User: How can an antibody grip a mostly helical surface where leucines and phenylalanines lie among glutamates and arginines? The target is a gammaproteobacterial antitoxin Xre/MbcA/ParS-like toxin-binding domain-containing protein.

Target: MNIRDGLPASRLAEFESTVSRVPAMLNILELRSSGARPAYRQATETLALTLLTFGTPDEARHYLHKRTSRLAGTTPLACIKDSDASCEMVIEDLFRIIEGYVF

Starting Fv: VH: QVQLQQSGAEVKKPGESLKISCKGSGYNFEYFLLGWVRQMPGKGLEWMGIIAQLTSETRYSPSFQGQVTISADKSISTAYMQWSSLKASDTAMYYCARTETFSPPREGRQNDITFDIWGQGTMVTVSS VL: DIQMTQSPSTLSASVGDRVTITCRASQSTNIPVAWYQQKPGKAPKLLIYQTSKLESGVPSRFSGSESGTEFTLTISSLQPDDFATYYCQQASTSTITFGQGTKLEIK

In silico complex, binder last:
């Protein structure tokens, strides 16, 4: 699945800019640099979408580290690190949050 | 290519039911909101309602609450508008249109609902 | 509930003219406004979102602005393709309303 196909053209420039900034933001998000799974393109993009969804690094960090029943009791960060399939679960959760901003 | 393809024109009599469709392609249908807009002959645009595809939540314009039903089947990337009993005053062009909102709740940014991709329209004519 | 009153209802202009179309909000609020172009028999097309941002693929002769409760669509040099009906839209999530439209006709 391509995150860009879920974003309107008006948001794509901000998304791409955010993707490019993800490596510089790993410490603010409290992501360990050593022993961490190597970043995949989908993992980097999912972190960028998280930053866009919450608007601040602090709120994005909180989301990433909090266990939730929507993800079978695990954290979004653990899902992002695990596989492309579990990354897609986080992507869907983020879009569900985005859609909820209207309601 | 991003498209919203609507079902064909309808000619109906008062009291009949109707369900019209809007199929999305070329994008992740379920990740966008979908809105419906009415245009009576020779008149302007009227927002009718929106649906969130992932949650199935709907919101209707007060003028249309209880008058129509908006629904979707995300497994086939299709949204619907449905009347249980048509009136002559329902004669109009009906558009579906894609929208999204994207703002954190605390930032003071306003979410906006703008319609960036439109279907071609379904003309509904209701006459005796 | 925010009403959007659009003026004028009809505007006659010549190719090359600078034209403005105005949409007035019934309340003094910080609302996002969108602008749409509609040609006869066609669906509306988004031109401007968030009051002043140009949608991708829309010519740069189109611009949007605001002052107080007034929102303005400007076409800097009218082209033959621009003769159409234009609608403003109050785009906030609390209210979604369209202006009644401005028909831009060739003089």
């Amino acid at each position: 699945m391509n995150i860009r196909d879920g974003l309107p053209a008006s948001r794509l420039a901000e998304f791409e800019s955010t993707v490019s900034r993800v490596p510089a933001m790993l410490n603010i998000l409290e992501l360990r640099s050593s022993g961490a799974r190597p970043a995949y393109r989908q993992a980097t993009e999912t972190l960028a979408l998280t930053l866009l969804t919450f608007g601040t690094p602090d709120e994005a960090r909180h989301y990433l580290h909090k266990r939730t029943s929507r993800l079978a009791g695990t954290t979004p960060l653990a899902c992002i690190k695990d596989s492309d399939a579990s990354c897609e679960m986080v992507i869907e959760d983020l879009f569900r949050i985005i859609e909820g901003y209207v309601f | 290519q991003v498209q919203l393809q609507q079902s064909g024109a309808e000619v109906k009599k008062p009291g009949e039911s109707l369900k019209i469709s809007c199929k999305g392609s070329g994008y992740n249908f379920e990740y966008f909101l979908l809105g419906w807009v009415r245009q009576m002959p020779g008149k302007g645009l009227e927002w009718m309602g929106i649906i969130a595809q992932l949650t199935s939540e709907t919101r209707y314009s007060p003028s249309f609450q209880g008058q129509v039903t908006i629904s979707a089947d995300k497994s086939i990337s299709t949204a619907y508008m449905q009347w249980s009993s048509l009136k002559a005053s329902d004669t109009a062009m009906y558009y579906c249109a894609r929208t999204e909102t994207f703002s954190p709740p605390r930032e003071g940014r306003q979410n906006d609902i703008t319609f960036d991709i439109w279907g071609q329209g379904t003309m509904v004519t209701v006459s005796s | 509930d925010i009403q959007m009153t659009q003026s004028p209802s009809t505007l006659s202009a010549s190719v090359g003219d600078r034209v403005t179309i105005t949409c007035r909000a019934s309340q003094s609020t910080n609302i996002p406004v969108a602008w749409y172009q509609q040609k006869p028999g066609k669906a509306p097309k988004l031109l401007i979102y968030q009051t002043s941002k140009l949608e991708s693929g829309v010519p740069s002769r189109f611009s949007g602005s605001e002052s107080g409760t007034e929102f303005t669509l400007t076409i800097s040099s009218l082209q033959p393709d621009d003769f159409a009906t234009y609608y403003c839209q109050q785009a906030s999530t609390s209210t979604i309303t369209f202006g009644q439209g401005t028909k831009l006709e060739i003089k």

Advisor: It has to cover nonpolar patches without stranding nearby charges. All structures and binding effects here are computed, not measured. Numbering is sequential along each chain; binder residues are marked VH or VL, and unmarked residues are the target's.

User: The first candidate is VH Tyr31Leu/Phe102Tyr/Glu107Arg/Asp112Trp. VH Tyr31 contacts Met1, Gly6 and Phe95, and VH Phe102 contacts Arg11, Leu52 and Ile98; the two acids graze Gly55 and Arg11, respectively. It and the starting design are predicted to bind about equally: true or false?

Advisor: False; predicted binding is far worse. No reliable pose emerges, so none of the four substitutions can be singled out.

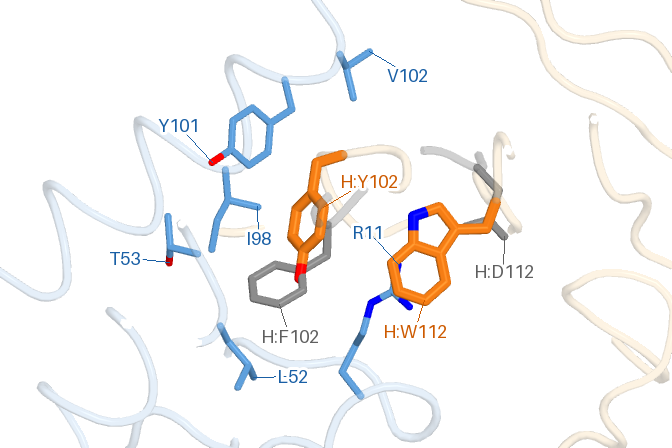
VH Phe102Tyr/Asp112Trp overlaid on the earlier pose near Arg11, Leu52 and Ile98, with old side chains gray, new ones orange and target residues blue. Only one of the repeated predictions is pictured each time, with dashes for its possible hydrogen bonds; the description keeps to bonds found in a majority of the models.

User: VH Arg109 has no steady target contact. Does Arg109Glu enhance predicted binding?

Advisor: No, it is greatly diminished, with no dependable pose. Contacts do not explain this, though reversing a charge might disturb CDR-H3.

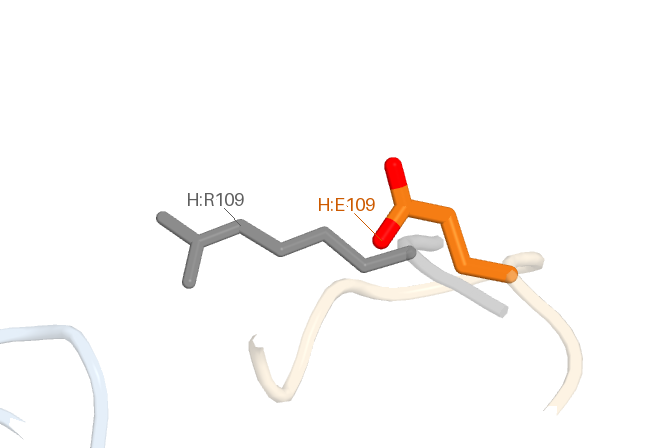
VH Arg109Glu overlaid on the earlier pose, with no target residue close enough to draw.

User: VH Phe32 rests on Gly6, Leu7 and Pro8. What consequence does Phe32Tyr have in the model?

Advisor: Predicted binding becomes much weaker, and the pose is uncertain. The added hydroxyl may lack room or a partner there.

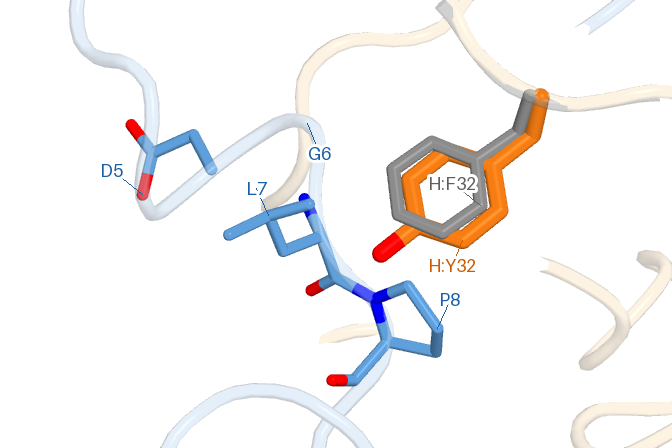
VH Phe32Tyr beside target residues Asp5 to Pro8.

User: VH Asn28 hydrogen-bonds to the Asn2 backbone and lies against Asp5, pairing with it backbone to backbone. Is Asn28Ile a predicted gain, loss or neutral?

Advisor: A gain, making this the running best. Isoleucine gives up the Asn2 bond, keeps both Asp5 interactions and adds Gly6, so nonpolar packing probably outweighs the lost bond. Elsewhere, a like-charge pairing of VH Glu30 with Glu92 disappears, while one of VH Lys74 with Arg96 appears.

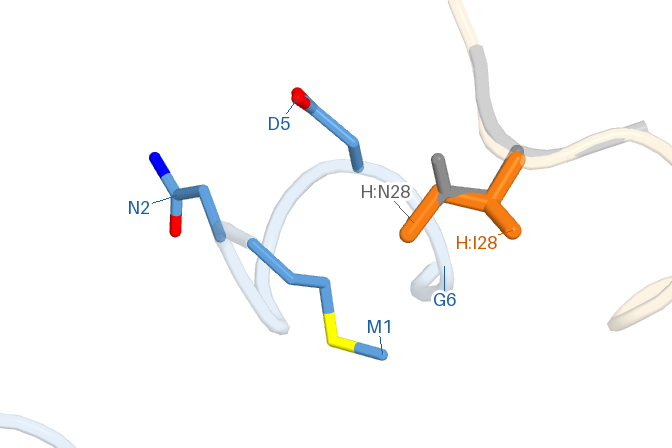
VH Asn28Ile among Met1, Asn2, Asp5 and Gly6.

User: VH Glu57 touches Phe103, VH Arg106 forms a salt bridge with Glu14 near the like-charged Arg11, and VH Asn111 hydrogen-bonds to the Tyr101 backbone. True or false: Glu57Asn/Arg106Trp/Asn111Pro favors predicted binding over the running best.

Advisor: True, and all three are carried forward. VH Trp106 covers Leu52, Phe54 and Gly55 and hydrogen-bonds to the Leu52 and Thr53 backbone. VH Asn57 keeps Phe103, VH Pro111 only brushes Tyr101 and Val102, and VH Glu107 gains a salt bridge with Arg11. A large ring plausibly suits this nonpolar patch, but the credit belongs to the set.

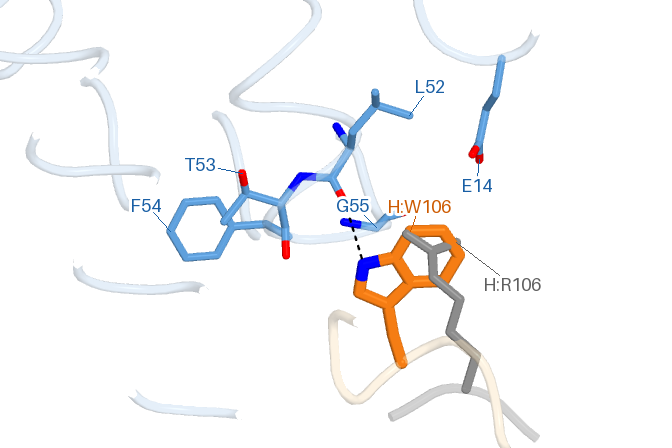
VH Arg106Trp near Glu14 and Leu52 to Gly55, with the old binder overlaid on the new pose.

User: Consider VH Leu33Phe/Phe102Gly/Trp106Arg/Glu107Pro. VH Leu33 touches Glu99 and Phe103, VH Phe102 nestles among Leu7, Pro8, Arg11, Leu52 and Ile98, and the other two hold the contacts just described. Is it true that predicted binding stays about equal?

Advisor: No, it is far worse, and the binder cannot be placed reliably. Removing two interface rings and a salt bridge together is a likely cause.

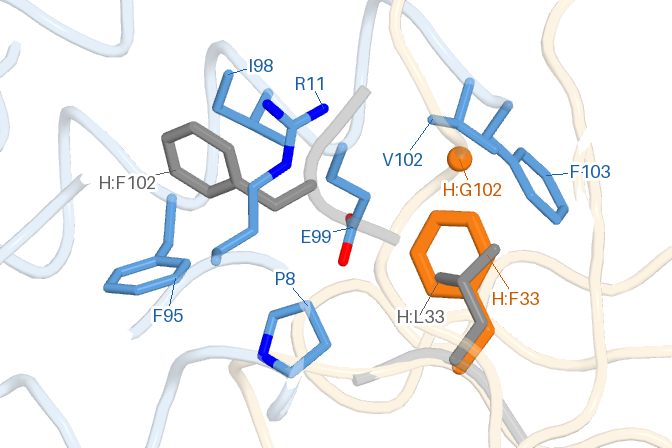
VH Phe102Gly/Leu33Phe overlaid on the earlier pose near Arg11, Ile98, Glu99 and Phe103.

User: Does VH Phe32Thr, replacing the ring on Gly6, Leu7 and Pro8, enhance computed binding?

Advisor: No, it falls sharply, leaving no credible pose. Given the tyrosine result too, this spot seems to need both the size and the nonpolar character of phenylalanine.

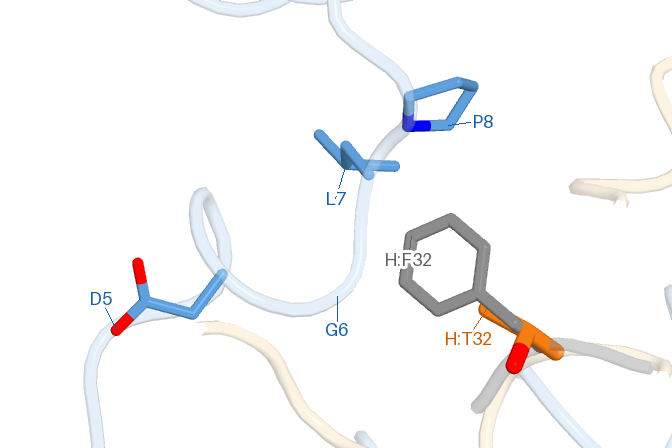
VH Phe32Thr overlaid on the earlier pose beside Asp5 to Pro8.

User: VH Leu33 and VH Asn57 flank Phe103, VH Phe102 sits between Leu7, Leu52 and Ile98, and VH Ser103 skims Arg11, Tyr101 and Val102. What does Leu33Asn/Asn57Trp/Phe102Trp/Ser103Val do to predicted binding?

Advisor: It becomes much weaker, with the pose unresolved. The tryptophans may crowd the interface, or asparagine may cover Phe103 poorly.

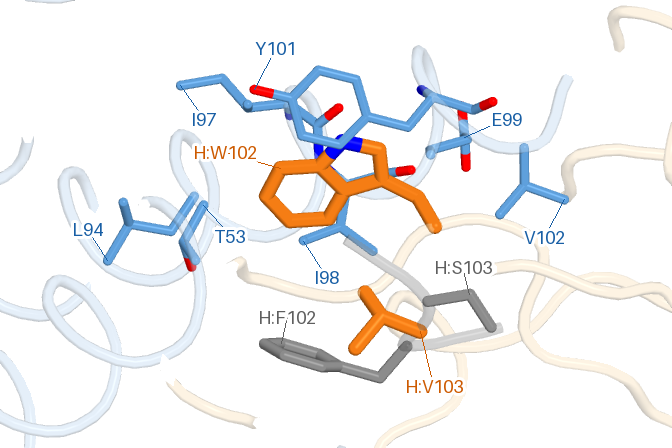
VH Phe102Trp/Ser103Val overlaid on the earlier pose near Thr53, Ile98, Tyr101 and Val102.

User: VH Tyr31 now spans Met1, Gly6, Ile91, Glu92 and Phe95. VH Ile50 meets Phe103, VH Pro105 meets Tyr101, and VH Ser103 makes only glancing contact. Label Tyr31Ser/Ile50Asn/Ser103Asn/Pro105Lys as a predicted gain, loss or neutral.

Advisor: A large loss, without a trustworthy pose. Three packing side chains give way to polar ones, which probably leaves the target's rings less covered.

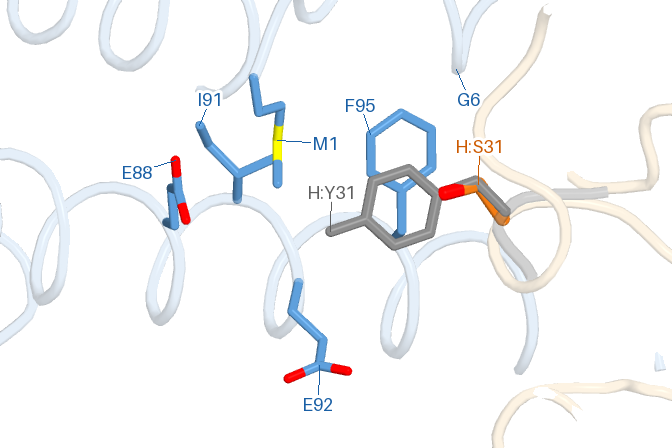
VH Tyr31Ser overlaid on the earlier pose near Met1, Gly6, Ile91, Glu92 and Phe95.

User: VH Tyr27 grazes Asp5, VH Leu33 touches Glu99 and Phe103, VH Phe102 occupies its pocket by Leu52, and VH Glu107 pairs with Arg11 near Glu14. True or false: Tyr27Asn/Leu33His/Phe102Glu/Glu107Trp is expected to favor binding.

Advisor: False; it strongly disfavors predicted binding and yields no settled pose. Burying a carboxylate among nonpolar residues should be costly, though any of the four could contribute.

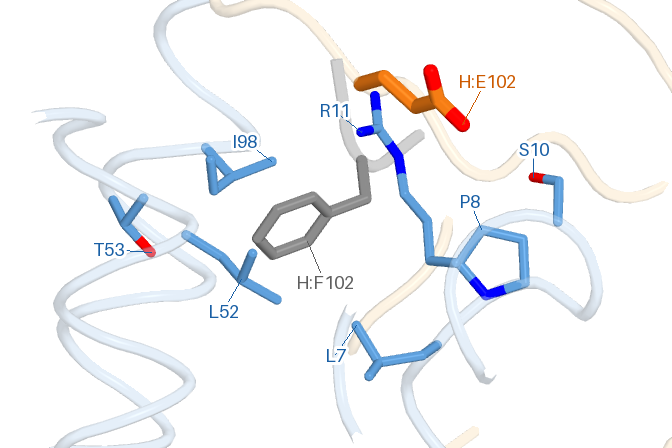
VH Phe102Glu overlaid on the earlier pose near Leu7, Pro8, Arg11, Leu52 and Ile98.

User: VL Thr95 makes no lasting target contact. Claim: Thr95Pro and the running best bind about equally in the model.

Advisor: False; the variant is predicted to bind far worse, with no reliable placement. Contacts offer no explanation; proline might distort CDR-L3.

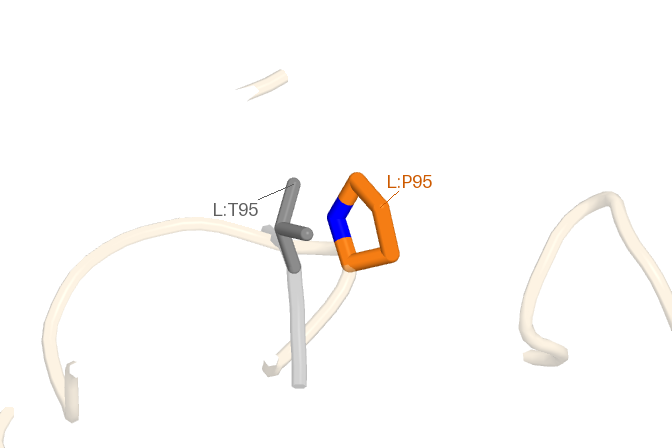
VL Thr95Pro, with no target residue near enough to draw.

User: VH Gly26 has no steady contact, VH Ala52 touches Glu99 and Phe103, VH Leu54 lies along Glu92, Phe95 and Arg96, and VH Pro111 brushes Tyr101 and Val102. Is predicted binding enhanced by Gly26Ile/Ala52Ser/Leu54Tyr/Pro111Arg?

Advisor: No, it is heavily diminished, and no clear pose remains. Every replacement is larger, so crowding or altered loop shape is plausible.

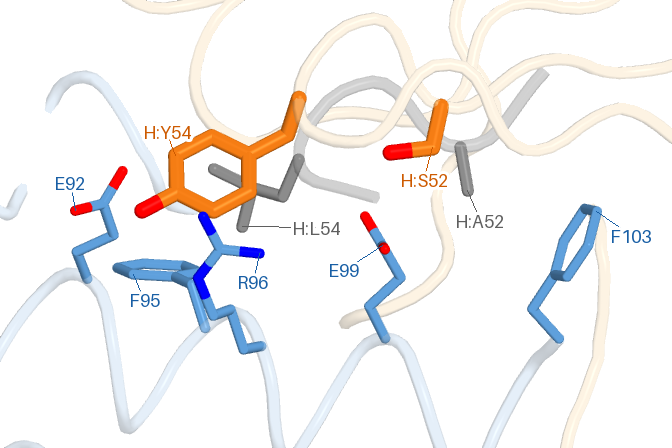
VH Leu54Tyr/Ala52Ser overlaid on the earlier pose near Glu92, Phe95, Arg96, Glu99 and Phe103.

User: VH Ile28 sits against Asp5 and Gly6, with a backbone hydrogen bond to Asp5. What is the predicted consequence of Ile28Pro?

Advisor: Binding is modelled as much weaker. Proline still touches Asp5 but loses that bond and Gly6, and VH Tyr31 slips off Gly6 and Ile91; new contacts with Arg96 and Val102 do not compensate. The likely reason is that proline lacks the backbone NH that both asparagine and isoleucine offer.

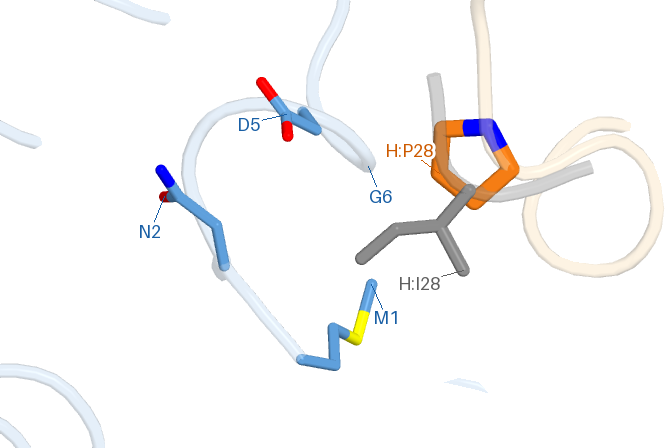
VH Ile28Pro among Met1, Asn2, Asp5 and Gly6.

User: VH Gly26 has no regular partner, VH Tyr31 reaches from Met1 to Phe95, and VH Phe32 covers Gly6 to Pro8. Is Gly26Asn/Tyr31Trp/Phe32Ile a computed gain, loss or neutral?

Advisor: A large loss, with the pose undetermined. That fits the earlier results at VH position 32, although the other two substitutions may also matter.

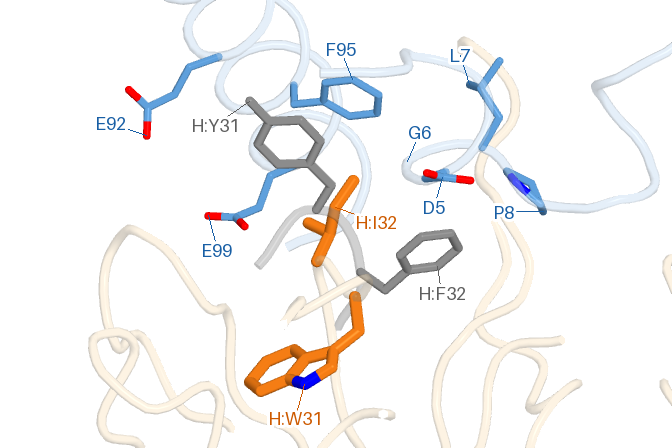
VH Tyr31Trp/Phe32Ile overlaid on the earlier pose near Gly6, Leu7, Pro8 and Phe95.

User: VH Leu33 and VH Ala52 both touch Glu99 and Phe103, VH Ser103 skims Arg11, Tyr101 and Val102, and VL Ser94 has no steady contact. True or false: VH Leu33Phe/Ala52Gly/Ser103Tyr with VL Ser94Ala favors predicted binding.

Advisor: True, and all four are kept. VH Phe33 adds Val102 to that position's contacts, VH Tyr103 also settles on Val102, and VH Gly52 recedes, perhaps making room for the larger ring. VL Ala94 stays clear of the target, and VH Trp106 loses its packing against Leu52. No substitution is isolated, but the earlier setback involving VH Leu33Phe probably arose from its companions.

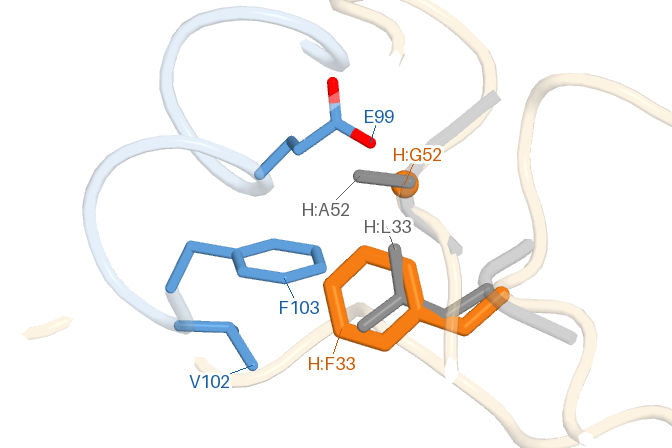
VH Leu33Phe/Ala52Gly beside Glu99, Val102 and Phe103.

User: Which design is best overall?

Advisor: That last candidate, carrying VH Asn28Ile/Leu33Phe/Ala52Gly/Glu57Asn/Ser103Tyr/Arg106Trp/Asn111Pro and VL Ser94Ala. It is predicted to bind far better than the start, with moderate confidence in the interface.

Final Fv: VH: QVQLQQSGAEVKKPGESLKISCKGSGYIFEYFFLGWVRQMPGKGLEWMGIIGQLTSNTRYSPSFQGQVTISADKSISTAYMQWSSLKASDTAMYYCARTETFYPPWEGRQPDITFDIWGQGTMVTVSS VL: DIQMTQSPSTLSASVGDRVTITCRASQSTNIPVAWYQQKPGKAPKLLIYQTSKLESGVPSRFSGSESGTEFTLTISSLQPDDFATYYCQQASTATITFGQGTKLEIK

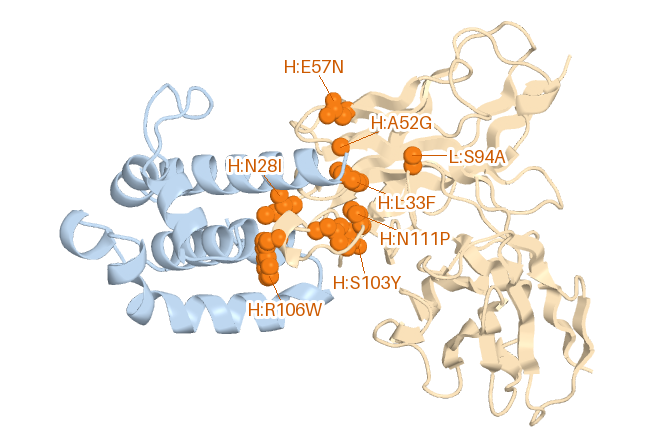
The final complex, with the target pale blue, the binder pale orange and side chains differing from the start as orange spheres.

User: What does this target want from a binder?

Advisor: The predictions favor broad nonpolar cover from VH. At the target's N-terminus, single substitutions support isoleucine at VH 28, with its backbone bond to Asp5, and phenylalanine at VH 32, over Gly6 to Pro8.

Other preferences rest on contacts and grouped substitutions. They point to VH Tyr31 and VH Leu54 around Phe95, VH Phe102 among Leu7, Leu52 and Ile98, and VH Trp106 over Phe54 and Gly55. VH Phe33, VH Ile50 and VH Tyr103 cover Val102 and Phe103, with little bulk at VH 52. Polar support comes from VH Glu107 at Arg11 and VH Thr55 at Glu99.

The predictions disfavor tyrosine or threonine at VH 32, proline at VH 28 or VL 95, and glutamate at VH 109, so even positions without steady contacts need care. Every candidate replacing VH Tyr31 or VH Phe102 also fares far worse, though always alongside other substitutions.